An asparagine on a strand of small nuclear ribonucleoprotein Sm D2 is a landmark of the site considered here, which also offers leucines, a methionine, a tryptophan and several lysines. Sm D2, a core protein of the spliceosome, is the target, and the binder is a helical miniprotein of 92 residues. Every structure and outcome below comes from a model's prediction, and none from an experiment.

The target sequence is: MSLLNKPKSEMTPEELQKREKEEFNMGPLSVLTQSVKNNTQVLINCRNNKKLLGRVKAFDRHCNMVLENVKEMWTEVPKSGKGKKKSKPVNKDRYISKMFLRGDSVIVVLRNPLIAGK

The binder starts as: PSQKEVERSVNSWLDWLEKGPAKAGVAVLFMITTIFQKHKLSKKMREKALSKVKKFLESNRFKNLPKELREQFLEHFETWMEFIEDQDEADQ

Here is the predicted structure of the unmutated complex.
């Protein structure tokens, strides 16, 4: 059970210490630190409905970051939605060699378990 | 990748959906959907995945997400269901 959703005012000192460890191990800063250190990919959900898969070159405490070798991914619904049924959505991607990402655009950062060690 | 590697990948994402932060669910389902777009999964795997995703949809963890994330998840779920239905038809 994650302590991240429990109010701090309801926590014992031991729970507060455990919460800090959970935030470090589960928070975006720890995942970003590991990406830079180990040159591993992260998966980022952004507020503009884009997903980014890439390596973190640098970041700050506000999750502003420079990413390299980025696969930007999104879903498109083809335009010909005539009639009562929509066209089948398709997931698409493109490559961006290097980009800056503002931290306020980040919803969540995940370590991709399938790409580690690739 | 082999069929076994593909199904192991889907299982890993499903475990993440179950055990990880609920806010990650949108990205997790997006990745599962992308796998289903590129690869046909076994009937057993499709049934397992559907059961786990529906369990998340019915959970308080999902219902307590911000509206934006719930709507994004449902959009991805609709897309994913299209691929499941296509694969079910291919099994005829």
């Amino acid at each position: 059970m994650s302590l991240l959703n429990k109010p701090k005012s309801e926590m014992t000192p031991e729970e507060l210490q455990k919460r800090e460890k959970e935030e470090f191990n589960m928070g975006p800063l720890s995942v970003l630190t590991q990406s830079v250190k180990n040159n591993t990919q992260v998966l980022i959900n952004c507020r503009n409905n884009k997903k980014l898969l890439g390596r973190v070159k640098a970041f700050d405490r506000h999750c502003n970051m420079v990413l390299e070798n980025v696969k930007e991914m999104w879903t498109e619904v083809p335009k010909s939605g005539k009639g009562k049924k929509k066209s089948k959505p398709v997931n698409k991607d493109r490559y961006i060699s290097k980009m800056f990402l503002r931290g306020d655009s980040v919803i969540v950062v995940l370590r991709n378990p399938l790409i580690a060690g690739k | 990748p082999s069929q076994k590697e593909v199904e192991r990948s889907v299982n890993s994402w499903l475990d993440w959906l179950e055990k990880g932060p609920a806010k990650a669910g949108v990205a997790v389902l997006f990745m599962i959907t992308t796998i289903f777009q590129k690869h046909k999964l076994s009937k057993k795997m499709r049934e397992k995945a559907l059961s786990k995703v529906k369990k998340f949809l019915e959970s308080n963890r999902f219902k307590n997400l911000p509206k934006e994330l719930r709507e994004q998840f449902l959009e991805h779920f609709e897309t994913w269901m299209e691929f499941i239905e296509d694969q079910d038809e291919a099994d005829q």

That asparagine is the target's N91. The binder's helix 2 lies across it and the strand residues L43, K51 and M73, helix 1 meets the target near P113 and L114, and helix 5 runs from the target's K51 to its K88 loop. Each mutant is made from the parent sequence, meaning the best binder so far, and is compared with it.

What happens when V26R puts an arginine into the binder's helix 2? The mutant ranks far worse. The valine only grazes the target's N45 and K51, and with arginine the binder cannot be placed on the target with confidence. A long, positive side chain plausibly finds too little room here, and the nearby lysine may repel it.

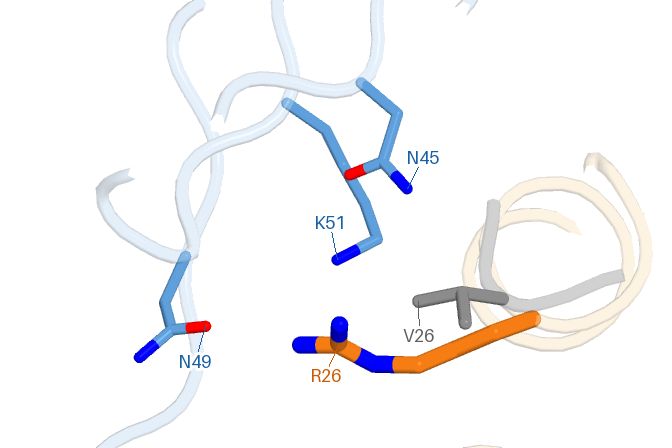
V26R beside the target's N45, N49 and K51, with the old side chain in gray, the new one in orange and target residues in blue. Only one of the repeated predictions is pictured each time, with dashes for its possible hydrogen bonds; the text counts only contacts that most of the models share.

How does E82D, which shortens an acidic side chain in helix 5, affect the design? Predicted binding is reduced. The glutamate rests against the target's K88, whereas the aspartate mutant yields no reliable model of the complex. Since the charge is the same, the loss of reach is the likelier cause.

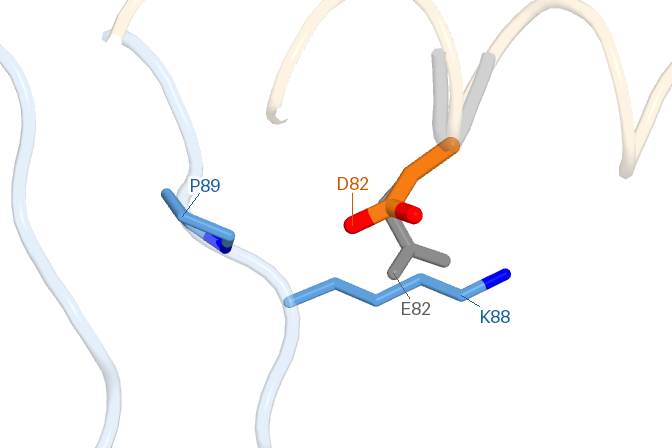
E82D with the target's K88 and P89.

What does H76R do, further back along helix 5? It ranks far worse than the parent sequence. The histidine forms a hydrogen bond with the target's K51, and no dependable bound arrangement emerges once it is replaced. A neutral histidine can accept a hydrogen bond from lysine, but arginine's charged group is a donor and is itself positive, which may explain the result.

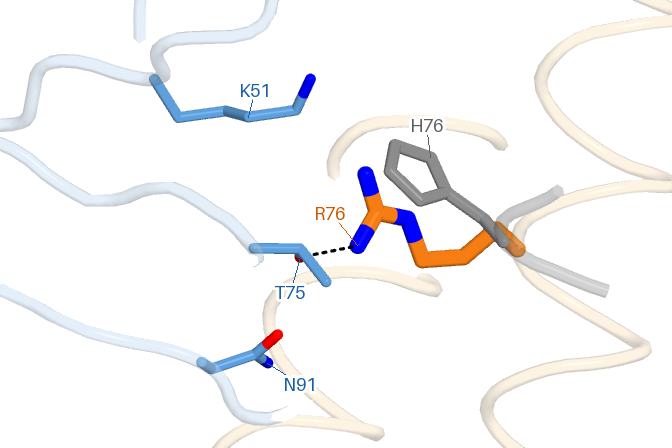
H76R with the target's K51, T75 and N91.

And if the same position takes a negative charge, as in H76D? Predicted binding is again greatly reduced. Aspartate could in principle pair with the target's K51, yet the model finds no convincing complex. With both charges faring badly, the histidine's bond probably depends on the length and shape of its side chain.

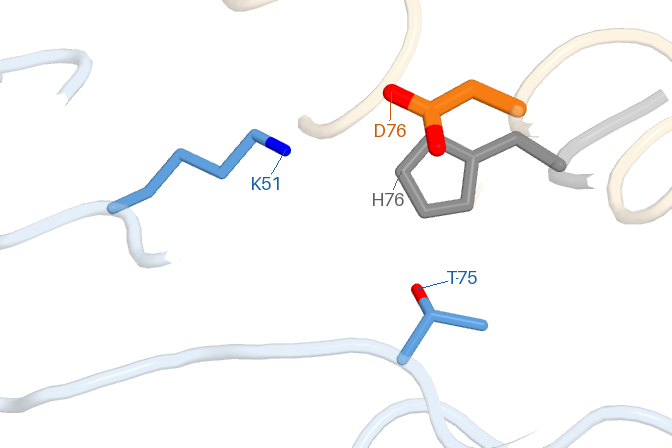
H76D with the target's K51 and T75.

What follows from T34I in helix 2? This mutant ranks far worse. Threonine hydrogen-bonds to the target's N91, and with isoleucine the binder's placement becomes uncertain. Isoleucine branches at the same carbon but is larger and has no hydroxyl, so it may crowd the asparagine while leaving it short of a polar partner.

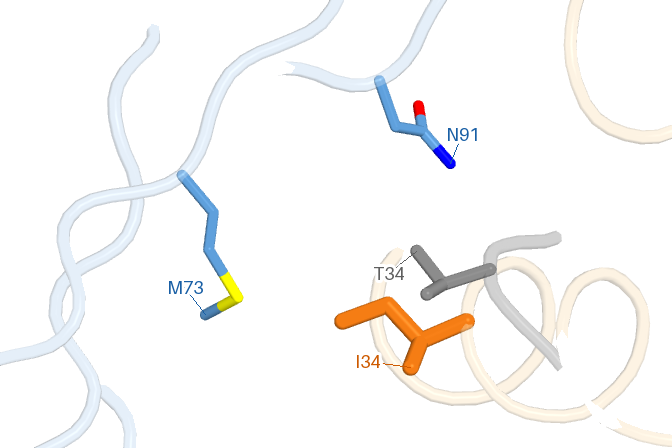
T34I with the target's M73 and N91.

How does the neighboring threonine respond to T33S? Predicted binding is greatly improved, and the mutant becomes the parent sequence. Threonine here hardly reaches the target's N91, but serine forms a hydrogen bond with it. Removing the methyl group probably lets the hydroxyl turn toward the amide. Helix 5 adjusts too: the binder's E82 moves from the target's K88 to P89, and the binder's F83 also leaves that lysine.

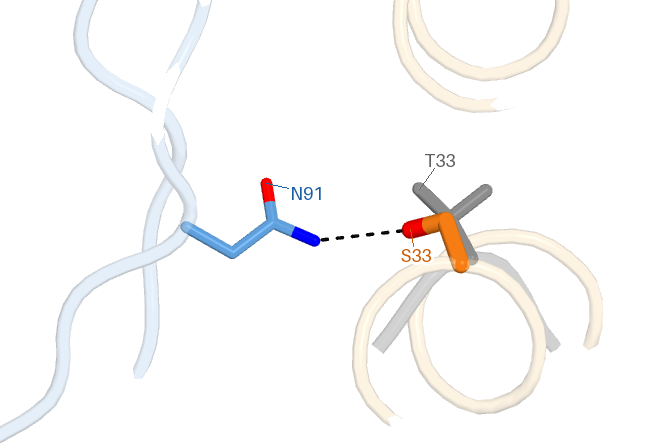
T33S with the target's N91.

What is the effect of an aromatic ring in helix 5, introduced by L69Y? The design ranks far worse. Both leucine and tyrosine lie against the target's I107, so the contacts do not explain the drop. One possibility is that a rigid ring with a polar tip fits this spot less well than a smaller aliphatic side chain.

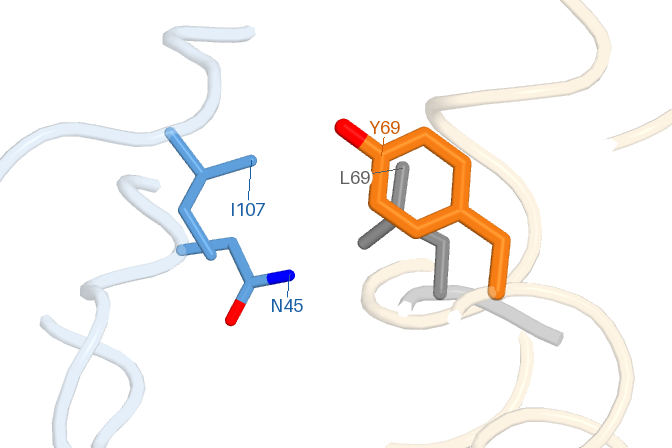
L69Y with the target's N45 and I107.

Where does Q37N, a shorter amide in helix 2, leave the design? It leaves predicted binding greatly reduced. Glutamine sits against the target's N91 and hydrogen-bonds to its backbone, while the asparagine mutant has no trustworthy bound structure. A strand's backbone can do little to meet a shorter side chain, so a single methylene may decide whether the bond forms.

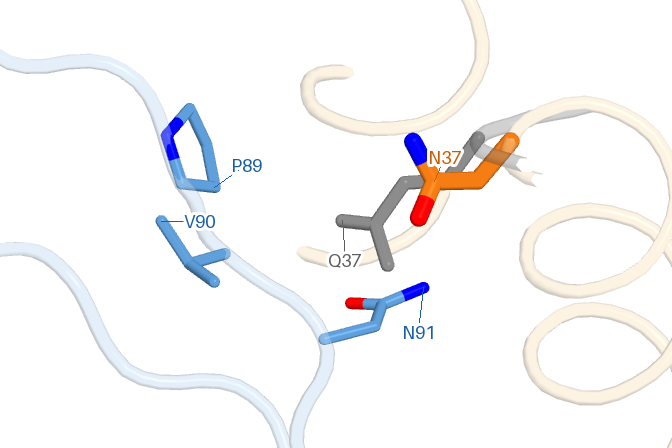
Q37N with the target's P89, V90 and N91.

What comes of exchanging one hydrophobic residue for another with F30M? The mutant ranks far worse. From helix 2, the phenylalanine nestles among the target's K51, M73, W74 and N91, and with methionine the model cannot settle on a complex. A flexible chain presumably cannot stand in for a broad, flat ring that spans neighboring strands.

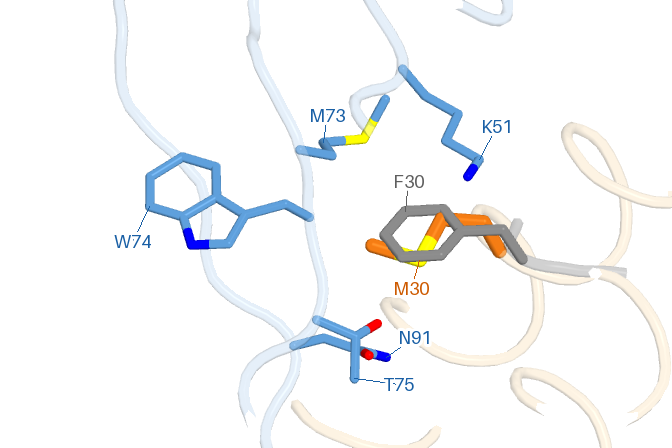
F30M with the target's K51, M73, W74, T75 and N91.

Back at the binder's position 26, how does V26A fare? It ranks better and joins T33S in the parent sequence. Alanine, like valine, only brushes the target's N45 and K51, and the gains appear elsewhere: the binder's A27 now meets the target's K51, and the binder's Q72 hydrogen-bonds to the target's N45. A smaller side chain seems to let its neighbors approach, which also fits the poor result with arginine.

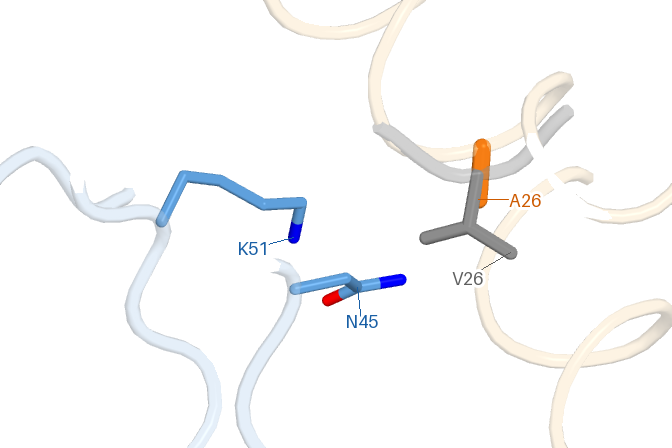
V26A with the target's N45 and K51.

What does M31S change in helix 2? Predicted binding is reduced. Methionine lies on the target's L43 and M73, whereas serine keeps no lasting contact. The binder's W13 also loses the target's L43, and its A27 loses the target's K51. This suggests that the methionine both covers a hydrophobic patch and helps seat the residues around it.

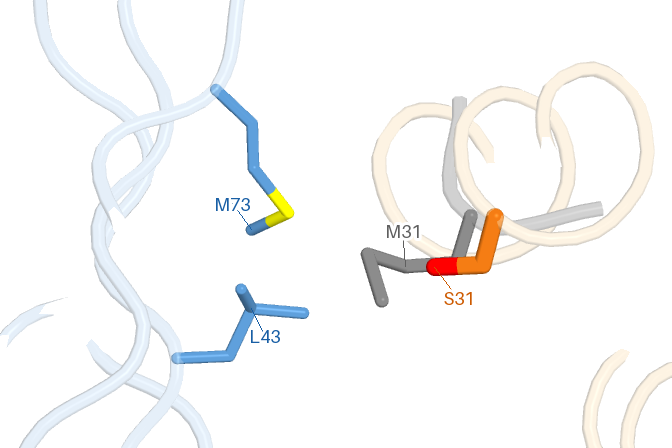
M31S with the target's L43 and M73.

How does the binder's position 30 take an acid, in F30D? The result ranks far worse. The ring's contacts with the target's K51, M73, W74 and N91 give way to a complex too uncertain to interpret. Any attraction to the lysine apparently fails to repay the lost surface and the cost of burying a charge. Together with F30M, this points to a need for the ring's size and shape.

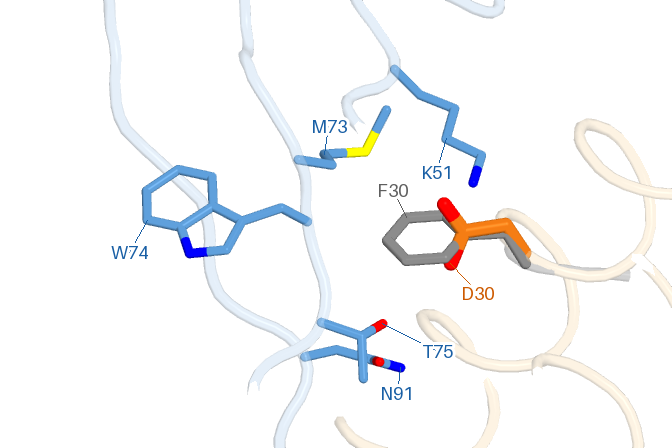
F30D with the target's K51, M73, W74, T75 and N91.

Turning to helix 1, what does S12E do? Predicted binding is essentially unchanged, and the parent sequence keeps its serine. That serine skims the target's L114 and I115, while glutamate makes fuller contact with L114. The added contact brings no clear benefit, perhaps because a charged side chain gains little from lying on a leucine.

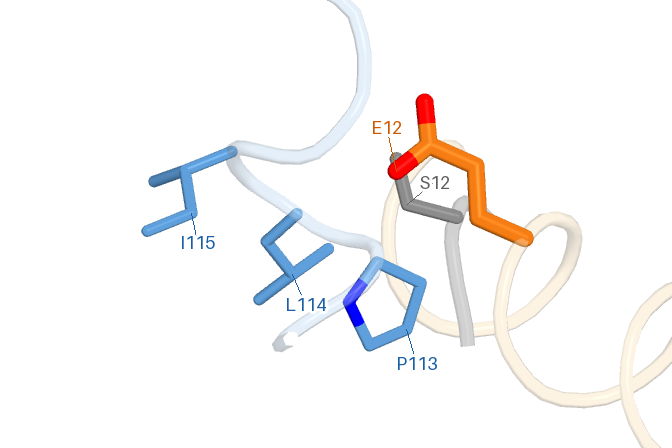
S12E with the target's P113, L114 and I115.

What happens when A24I adds hydrophobic bulk to helix 2? The mutant ranks worse. Alanine touches the target's L110, and isoleucine reaches both V108 and L110, so the contacts alone do not account for the decline. The branched side chain may fit awkwardly where the helix passes close to the target's strand.

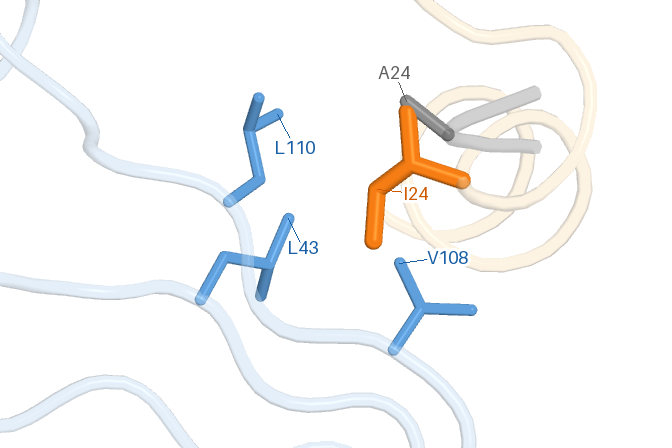
A24I with the target's L43, V108 and L110.

How does R8K in helix 1 compare with the parent sequence? It ranks about the same and is not carried forward. Neither arginine nor lysine holds a persistent contact with the target. The swap also preserves the charge, so the interface probably has little to respond to.

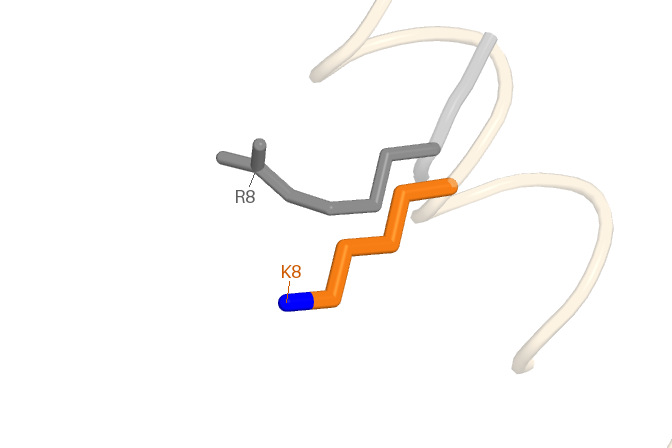
R8K, with no target residue near enough to be drawn.

What about a neutral, polar replacement in helix 5, H76Q? Predicted binding is greatly reduced. In the parent sequence the histidine both hydrogen-bonds to the target's K51 and leans against it, but glutamine bonds to the target's T75 instead. The binder's A27 trades the target's K51 for N45, and the binder's P21 picks up the target's L110. These new contacts evidently do not compensate. Arginine, aspartate and glutamine all fall far short here, which suggests that the fit of the histidine ring against the lysine is what matters.

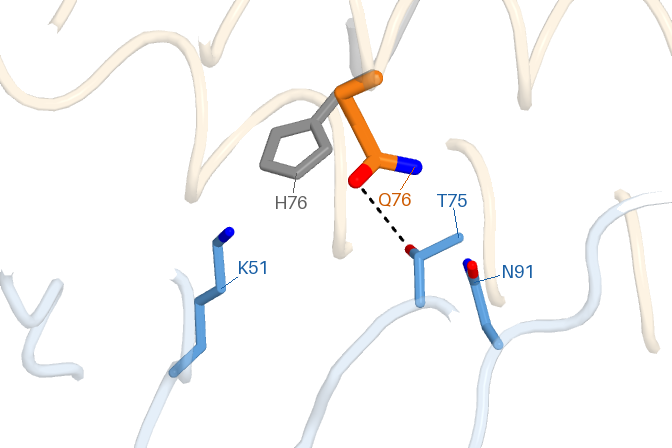
H76Q with the target's K51, T75 and N91.

What does reversing a charge in helix 2 with K38E do? The ranking hardly moves, and the lysine stays. It forms a salt bridge with the target's D93 but also lies near the target's positive K71. Glutamate has neither interaction and instead sits close to the negative D93. Each charge thus has an unfavorable neighbor, which may be why neither is preferred.

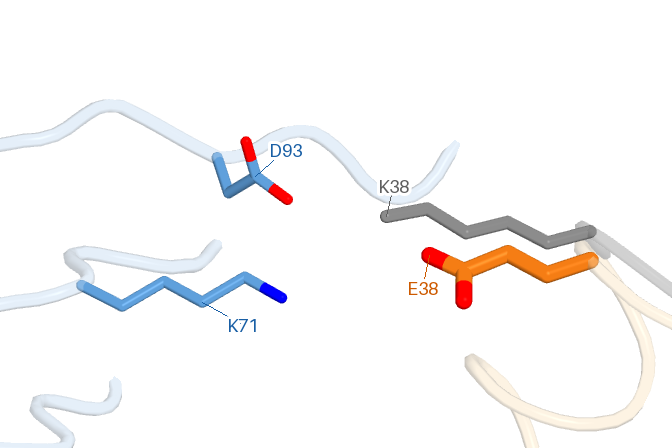
K38E with the target's K71 and D93.

How does the design respond when W16I removes a large ring from helix 1? Predicted binding is improved, and the mutation enters the parent sequence. The tryptophan lies on the target's L110 and P113 in the starting design, but by this stage it makes only glancing contact with the target's R111. Isoleucine settles against P113. Elsewhere, the binder's A27 shifts from the target's K51 to N45, and the target's N49 gains a contact with the binder's Q72 and a hydrogen bond with the binder's E75. The more compact side chain may allow the whole binder to sit a little differently.

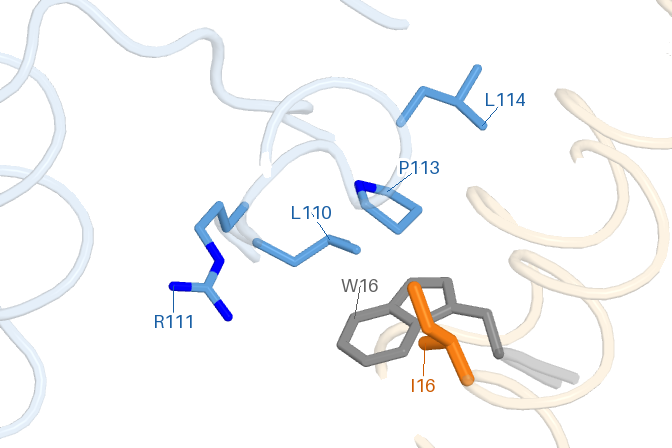
W16I with the target's L110, R111, P113 and L114.

What results from E68V, which replaces an acid in helix 5 with a small hydrophobic residue? Predicted binding is about unchanged, so the glutamate is retained. Its salt bridge with the target's R47 disappears, and valine scarcely reaches the target's I107. Meanwhile the binder's W13 gains contact with the target's L114, and its H76 gains a hydrogen bond to the target's N49. These may offset the loss, or the salt bridge may be worth little to begin with.

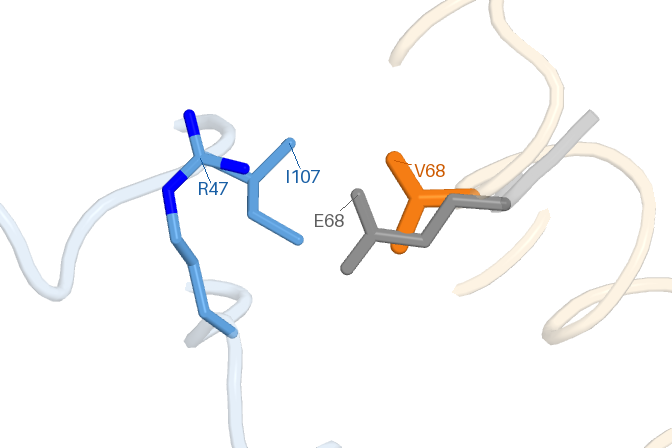
E68V with the target's R47 and I107.

The best design of the series carries W16I/V26A/T33S. It ranks far better than the starting binder, and its interface is predicted with confidence.

Its sequence is: PSQKEVERSVNSWLDILEKGPAKAGAAVLFMISTIFQKHKLSKKMREKALSKVKKFLESNRFKNLPKELREQFLEHFETWMEFIEDQDEADQ

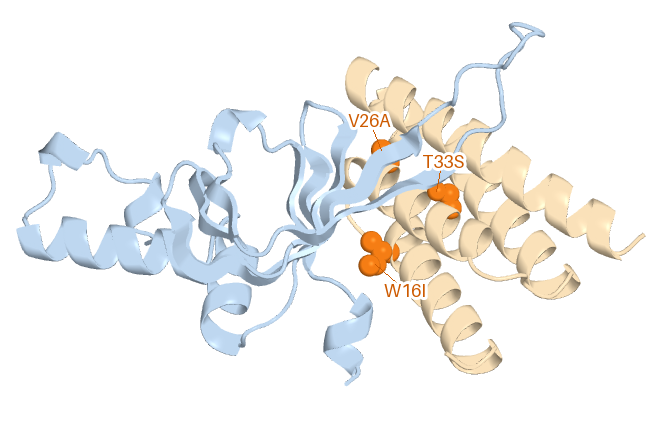
The whole final complex, with the target in pale blue, the binder in pale orange and the side chains changed by W16I/V26A/T33S as orange spheres.

The predictions favor a binder whose helix 2 fits closely around the target's N91. On the binder, that means a phenylalanine ring at position 30, a serine at 33 to hydrogen-bond with the asparagine, a threonine beside it at 34, and a glutamine at 37 long enough to reach its backbone. The binder's M31 supplies hydrophobic cover for the target's L43 and M73. Small side chains are preferred at the binder's positions 24 and 26, where alanine ranks best of those tried, and isoleucine at 16 suits the target's P113.

In helix 5, the predictions favor histidine at 76 against the target's K51, leucine at 69 against the target's I107, and glutamate over aspartate at 82. The binder's Q72 and E75 add modelled hydrogen bonds to the target's N45 and N49, although no mutant tests them directly. The binder's positions 8, 12, 38 and 68 each tolerate the one substitution tried.

The changes the predictions disfavor are added bulk at the binder's positions 24, 26, 34 and 69, shorter side chains at 31, 37 and 82, and replacement of the rings at 30 and 76, even by an acid that might seem to complement the target's K51.